The binder covers a surface of the copper chaperone NosL (Bacteroidota/Chlorobiota group) built mainly from loops and helices, where leucine and methionine side chains lie among polar and charged ones. The binder is a nanobody of 122 residues, numbered sequentially along the chain rather than by an antibody scheme. All structures and binding outcomes here are computed, not measured.

Target sequence: MKKVRNRMILLLLAAAMGLTNSACSTDPEEINFGVDQCSLCRMNISEHRFGAEIVTKKGKIFKYDAAECMLNALSLGNVNYNDAAGFYVIDASNPKQLTEGVTASYLISEKLPSPMGANLSAYSKRSDAEVKQKEHGGELKSWEDLLVKFKVR

Starting nanobody: QVQLQESGGGSVQPGGSLTLSCAASGYTNSVYVFGWFRQAPGKENEGVAAILDYFDLRTYADSVKGRFTISRDNAKDTVYLRMNSLKPEDTAIYYCASTKVPKGTGPTYQYWGQGTQVTVSS

The predicted pose of the binder on its target:
């Protein structure tokens, strides 16, 4: 009885770990501009150079109209940071295309306004962010810099 | 509990102005997001403007940008929506909404006012 029960528990645990591994997609969902709404402020996501998304460890998708809205959602605890499997941002140099937020380069520039007014844009390539900085001024930021600035950490 | 009460609605001519007020009571120092929403007859509720108090961030629907301004008076626990250059398509019931820090995937806005009617017609 005890040996058979232990084998059944082990098989159930292996199946559960296998299911969570195979069921936990971290791939982002495309943002449907003009249709999708921000998960925090419920405004339509309409500006093609901006947008953000959180994919949770359970596979739920939260979409935002701007990176600063996503950072505010994390800071406010709307979505818990530790529940996220991935953070994604629209690459301002490749409109409508999401890139990984953790590795992106960010620019805060008053000449490049963003939907929530933080003047925050994201770039998959640091060289693109540096070009925009030279053209418009502003400060380059990393993901970790933004976590501090928006009091997520 | 946070309670919200809208006021300032009414009837105006096209091109006119109105300022809506949302008085918050009951416990407001933990409310970080305020939004204005509107619902026209036969239409879904749509977001009009929001203010994220944590960094004083403000956002607007495309249909109202440049015409509407959201603001907050911290001394009076009041959120305002100043509406200029009003159009007939702005006719709706306007709702103030707010939230404390929501957990998980629940509704973004927890507290809703009763609504105030805005009518824009000749």
């Amino acid at each position: 009885m005890k040996k058979v029960r232990n084998r059944m528990i082990l098989l159930l645990l292996a199946a559960a770990m296998g299911l969570t591994n195979s069921a936990c997609s971290t791939d982002p969902e495309e943002i449907n501009f003009g249709v999708d709404q921000c998960s925090l402020c419920r405004m339509n996501i309409s500006e093609h150079r901006f947008g953000a998304e959180i994919v949770t460890k359970k596979g739920k998708i939260f979409k935002y109209d701007a990176a600063e809205c996503m950072l505010n959602a994390l800071s406010l605890g709307n979505v818990n940071y530790n529940d996220a499997a991935g953070f994604y941002v629209i690459d301002a140099s490749n409109p409508k295309q999401l890139t990984e937020g953790v590795t992106a380069s960010y620019l805060i520039s008053e000449k490049l306004p963003s939907p929530m007014g933080a003047n925050l844009s994201a770039y998959s390539k640091r060289s693109d962010a540096e070009v925009k900085q030279k053209e418009h001024g502003g400060e380059l930021k990393s993901w970790e810099d933004l976590l501090v600035k928006f009091k997520v950490r | 509990q946070v309670q919200l009460q809208e006021s300032g609605g009414g009837s105006v001519q096209p091109g006119g102005s109105l300022t809506l007020s949302c008085a918050a009571s009951g416990y407001t120092n933990s409310v970080y997001v305020f939004g204005w929403f509107r619902q026209a007859p036969g239409k879904e509720n749509e977001g009009v403007a929001a203010i994220l108090d944590y960094f004083d961030l403000r956002t607007y629907a495309d249909s109202v940008k440049g015409r509407f301004t959201i603001s907050r008076d911290n001394a009076k626990d009041t959120v305002y929506l100043r509406m200029n250059s009003l159009k007939p398509e702005d006719t709706a019931i306007y709702y103030c909404a707010s939230t404390k820090v929501p957990k998980g995937t629940g509704p973004t806005y927890q507290y809703w006012g009763q609504g105030t009617q805005v009518t824009v017609s000749s």

Each step mutates the best design so far and is compared with it. Residues belong to the nanobody unless assigned to the target.

## Step 1: Positions 58 and 59

Arg58 to Tyr and Thr59 to Ile, both in CDR2, are evaluated together, and the predicted effect on binding is unfavorable. Neither the starting design nor the variant can be placed reliably on the target, so contacts offer no explanation.

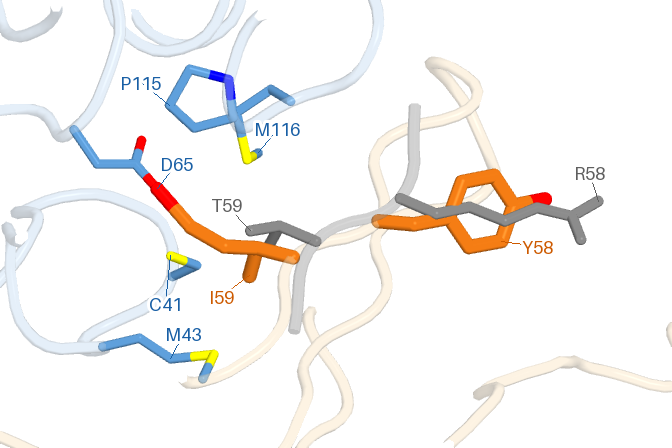
Arg58 to Tyr and Thr59 to Ile, with old side chains in gray, new ones in orange, and target residues including Met43, Pro115 and Met116 in blue. Dashes in these pictures mark polar contacts in a single prediction; the discussion ignores those that don't recur across predictions.

## Step 2: Position 108

Thr108 to Ile, in CDR3, is predicted to leave binding about the same. It trades a hydroxyl for more hydrocarbon, but the binding geometry remains uncertain, and the starting design stays.

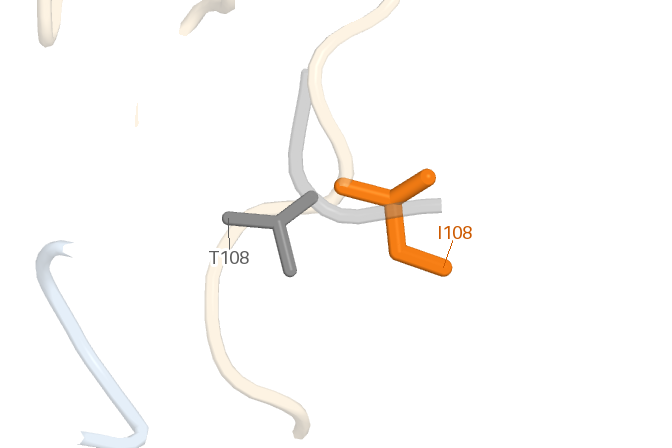
Thr108 to Ile, with the old binder overlaid on the new pose and no target residue near enough to draw.

## Step 3: Positions 54 and 102

Tyr54 to Gln in CDR2 and Pro102 to Ile in CDR3 yield a binder modelled as roughly equivalent to the start. There is still no dependable complex to interpret, and neither mutation is kept.

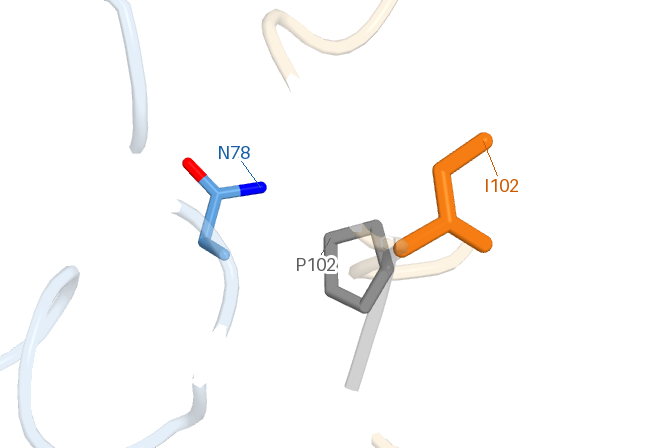
Pro102 to Ile beside target Asn78.

## Step 4: Positions 107 and 110

Computationally, the nanobody carrying Pro107 to Glu and Gln110 to Arg, both in CDR3, binds far more favorably than the start. A well-defined complex now appears, in which Glu107 forms a salt bridge with target Lys60 and hydrogen bonds through its backbone to target Asn78. Arg110 rests against target Arg42 despite their like charges.

The new charge pair and the release of proline's backbone constraint are plausible causes, but neither mutation is tested alone. Both are carried forward.

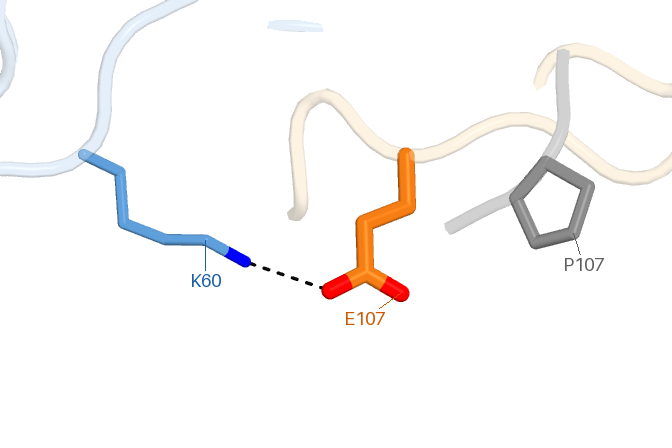
Pro107 to Glu beside target Lys60, with the old binder overlaid on the new pose.

## Step 5: Positions 32 and 57

Tyr32 to Gln in CDR1 and Leu57 to Phe in CDR2 have essentially no effect on predicted binding. Leu57 lies against target Met116, while the larger ring also reaches target Glu68, Ala118 and Phe150. Gln32 grazes target Leu76, where Tyr32 has no stable partner.

Thr108 gains a hydrogen bond, but Val31 and Thr59 lose their packing on target Leu76 and Met43, respectively, which may cancel the gains. The pair is not kept.

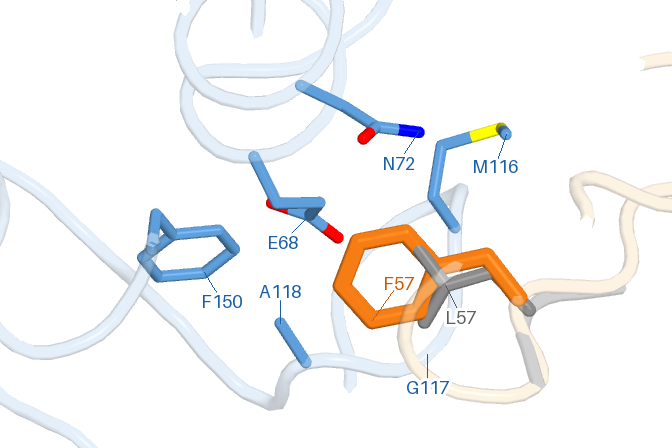
Leu57 to Phe among target Glu68, Met116, Ala118 and Phe150.

## Step 6: Position 102

Pro102 to Gly is evaluated in CDR3, and the computed call is neutral. Both residues hydrogen bond to target Asn78 through the backbone, which may explain why the ring is dispensable. Pro102 stays.

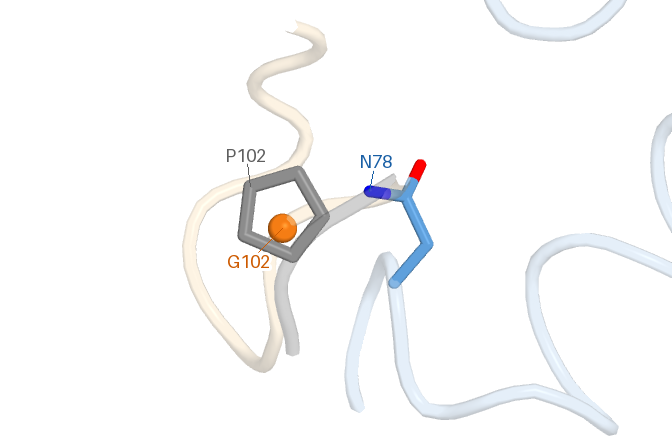
Pro102 to Gly beside target Asn78.

## Step 7: Positions 55 and 104

Phe55 to Leu in CDR2 and Gly104 to Leu in CDR3 are predicted to weaken binding greatly. In the best design so far, Phe55 packs against target Asn72, and Gly104 makes backbone-to-backbone hydrogen bonds with target Gly77 and Asn78. The variant can no longer be placed with confidence and is dropped. Losing the aromatic ring or crowding a close backbone approach could each be responsible.

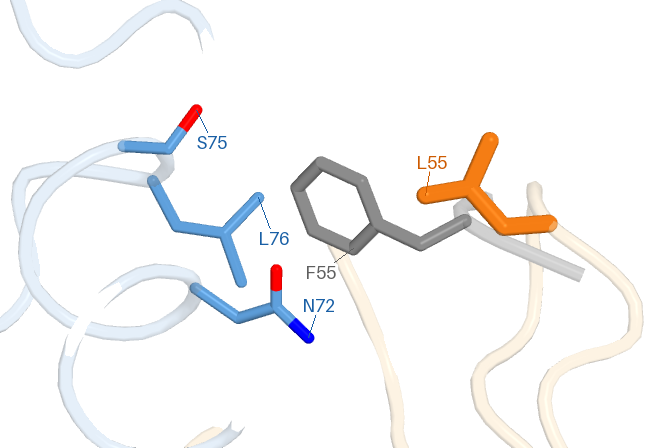
Phe55 to Leu, overlaid on the earlier design's pose, near target Asn72, Ser75 and Leu76.

## Step 8: Position 32

Tyr32 to Gln, applied alone, yields a binder predicted to match the best design so far. Neither side chain holds a lasting contact with the target, consistent with a tolerant position. Tyr54 picks up packing against target Ser75 without evident benefit, and the mutation is not retained.

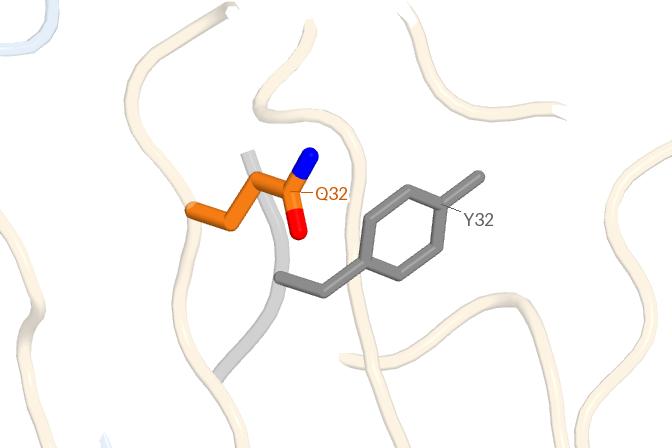
Tyr32 to Gln, with no target residue close enough to show.

## Step 9: Position 52

With Leu52 to Thr in CDR2, the nanobody is computed to bind less favorably. Leucine packs against target Leu40 and Asn72, whereas threonine only hydrogen bonds to that asparagine. Although Leu57 now also meets target Asn72, the new contacts apparently do not repay the lost hydrophobic packing. Leu52 stays.

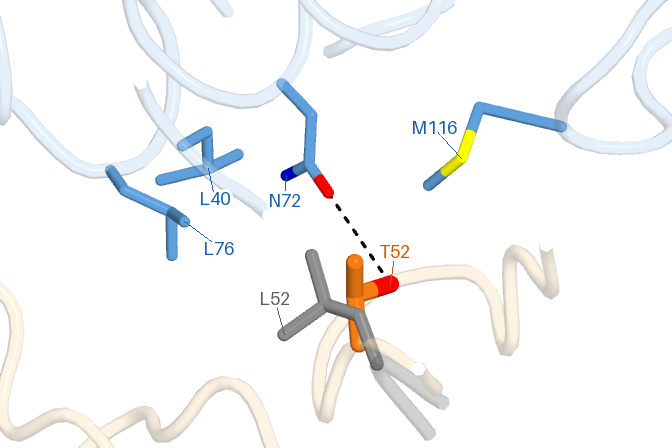
Leu52 to Thr among target Leu40, Asn72, Leu76 and Met116.

## Step 10: Positions 32 and 54

Tyr32 to Gln combined with Tyr54 to Leu improves predicted binding. Leu54 keeps the tyrosine's packing on target Leu76 and adds a hydrogen bond from its backbone to target Asn72. Gln32 brushes target Leu76, while Val31 loses contact with it.

Because Tyr32 to Gln alone is neutral in step 8, the gain points to Leu54, at least alongside Gln32. The smaller side chain may let CDR2 settle against the target helix. Both mutations are carried forward.

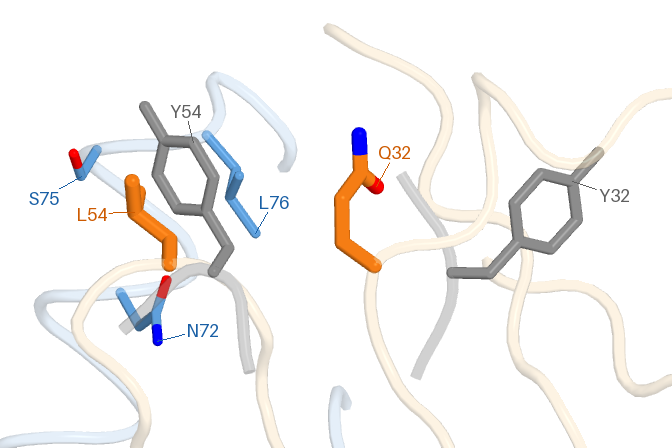
Tyr54 to Leu and Tyr32 to Gln near target Asn72, Ser75 and Leu76.

## Step 11: Positions 58 and 105

Arg58 to Ile in CDR2 and Thr105 to Val in CDR3 are assessed together, and the prediction is strongly unfavorable. Position 58 keeps its backbone hydrogen bond with target Met116. Val105 packs against target Phe62 but gives up threonine's backbone bond with target Asn78.

Its neighbors also lose backbone bonds, Gly104 to target Gly77, and Gly106 and Glu107 to target Asn78, although Glu107 gains one to target Arg42. Disruption of this CDR3 network is a likely cause, but neither mutation is isolated. Both are dropped.

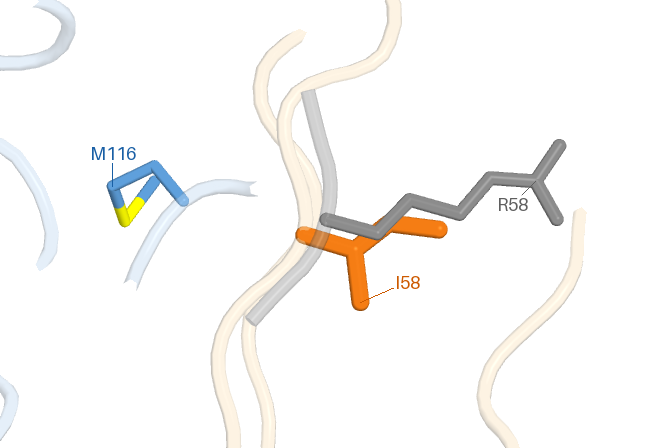
Arg58 to Ile beside target Met116.

## Step 12: Positions 54 and 58

Leu54 to Tyr and Arg58 to Thr are predicted to weaken binding. The restored tyrosine still lies on target Leu76 but lacks the backbone bond to target Asn72, in line with step 10. Thr58 preserves the backbone bond with target Met116, while Ala50 and Val101 lose packing on target Met43 and Leu40, respectively. Either mutation may contribute, and neither is kept.

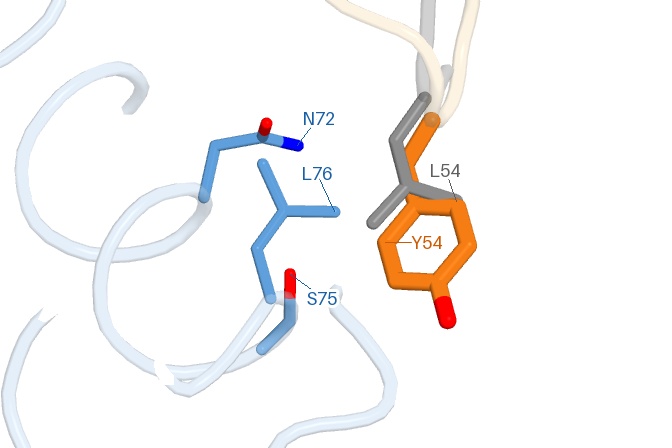
Leu54 to Tyr near target Asn72, Ser75 and Leu76.

## Step 13: Positions 57 and 99

Leu57 to Phe in CDR2 and Thr99 to Ala in CDR3 yield a looser binder in the model. Phe57 retains leucine's contacts with target Glu68 and Met116 and adds target Asn72, Ala118 and Phe150. Neither threonine nor alanine at 99 touches the target consistently.

However, Arg58 loses its backbone bond with target Met116, and Ala50 leaves target Met43. The ring may displace CDR2, though an effect of Ala99 cannot be excluded. The pair is discarded.

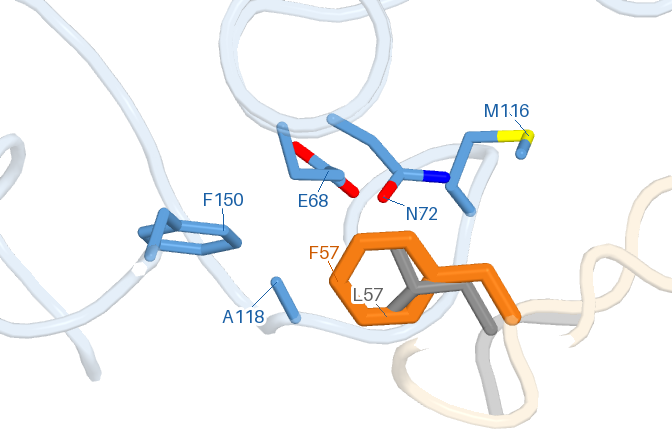
Leu57 to Phe among target Glu68, Asn72, Met116, Ala118 and Phe150.

## Step 14: Position 55

Phe55 to Ile sharply weakens predicted binding. In the best design so far, the ring lies against target Phe150 and Lys151, whereas the variant has no reliable binding geometry. A branched aliphatic side chain apparently cannot replace the flat aromatic surface, a reading that also fits the leucine in step 7. Phe55 stays.

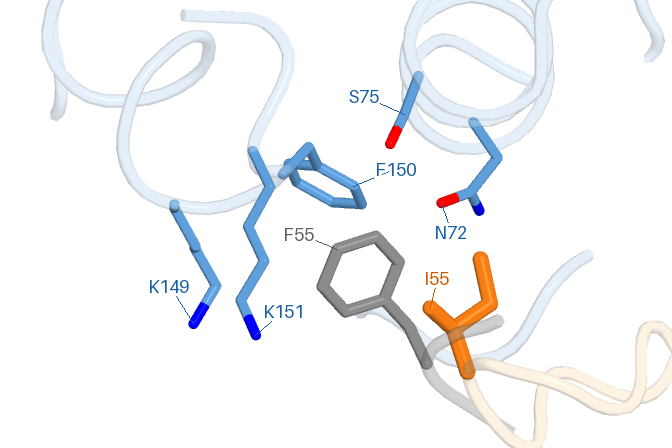
Phe55 to Ile near target Asn72, Phe150 and Lys151.

## Step 15: Position 99

The nanobody carrying Thr99 to Ile is computed to bind more favorably than the best design so far. Where threonine has no lasting contact, isoleucine packs against target Cys41 and Arg42. Thr108 also gains hydrogen bonds to the backbone of target Ser39 and, through its own backbone, to target Arg42. The larger nonpolar side chain probably helps seat CDR3 on this target loop, and it is carried forward.

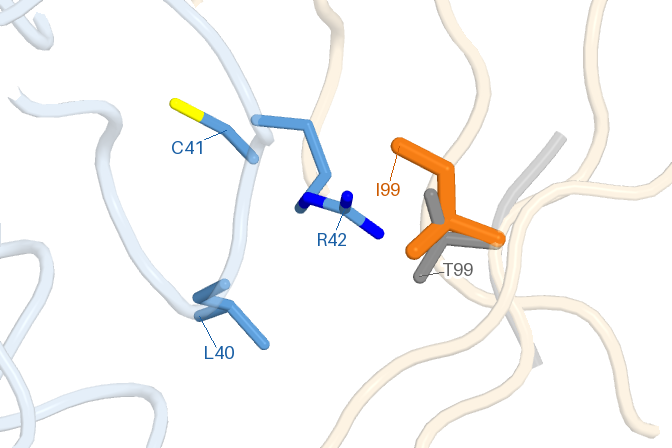
Thr99 to Ile beside target Leu40, Cys41 and Arg42.

## Step 16: Positions 33 and 107

Val33 to Tyr in CDR1 and Glu107 to Thr in CDR3 are evaluated, and the computed call is unfavorable. Tyr33 keeps valine's contact with target Leu40, reaches target Leu76 and hydrogen bonds to target Asn72. Thr107 retains the backbone bond to target Asn78 but loses the salt bridge with target Lys60.

Leu52 also parts from target Asn72, and Ile99 from target Cys41 and Arg42. The missing charge, crowding by tyrosine, or both may be responsible. Neither mutation is kept.

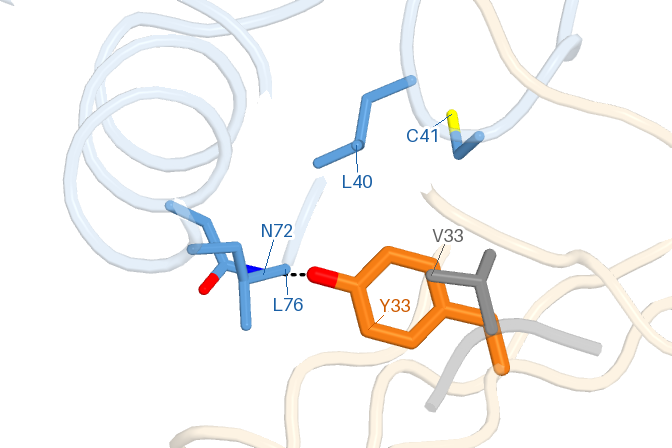
Val33 to Tyr among target Leu40, Cys41, Asn72 and Leu76.

## The resulting design

The best design overall comes from step 15 and is predicted to bind far better than the start, with a confidently modelled interface. It carries Tyr32 to Gln, Tyr54 to Leu, Thr99 to Ile, Pro107 to Glu and Gln110 to Arg.

Final nanobody: QVQLQESGGGSVQPGGSLTLSCAASGYTNSVQVFGWFRQAPGKENEGVAAILDLFDLRTYADSVKGRFTISRDNAKDTVYLRMNSLKPEDTAIYYCASIKVPKGTGETYRYWGQGTQVTVSS

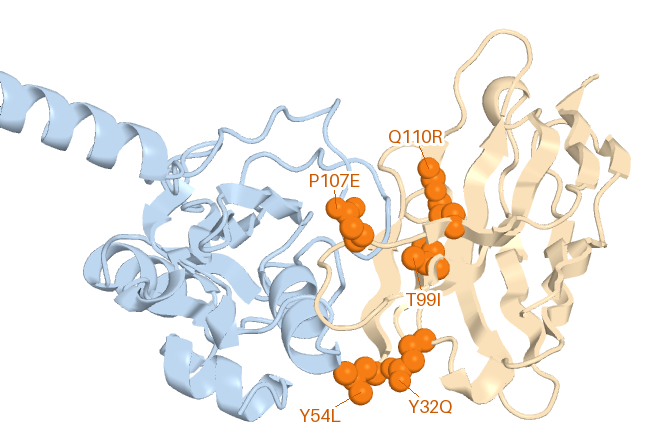
The final complex, with the target in pale blue, the nanobody in pale orange and side chains that differ from the start as orange spheres.

## What this surface favors

The predictions favor nonpolar side chains of fitting size and shape. These are leucine at 52 against target Leu40, Asn72 and Met116, leucine at 54 on target Leu76, an aromatic ring at 55 against target Phe150 and Lys151, and isoleucine at 99 on target Cys41 and Arg42.

They also favor preserving backbone hydrogen bonds, from Arg58 to target Met116 and from CDR3 residues 102 to 107 to the target loop at Gly77 and Asn78. Glutamate at 107, facing target Lys60, is favored together with Arg110, though their separate contributions are unresolved. The framework adds Phe37 against target Arg42 and a salt bridge from Lys65 to target Glu47.

Positions 32 and 102 appear tolerant. The predictions argue against an aliphatic residue at 55 or a small polar one at 52 and, less directly, against replacing Arg58, Gly104 or Thr105. Larger rings at 33 and 57 touch more of the target, but the variants carrying them lose existing contacts and show no predicted gain.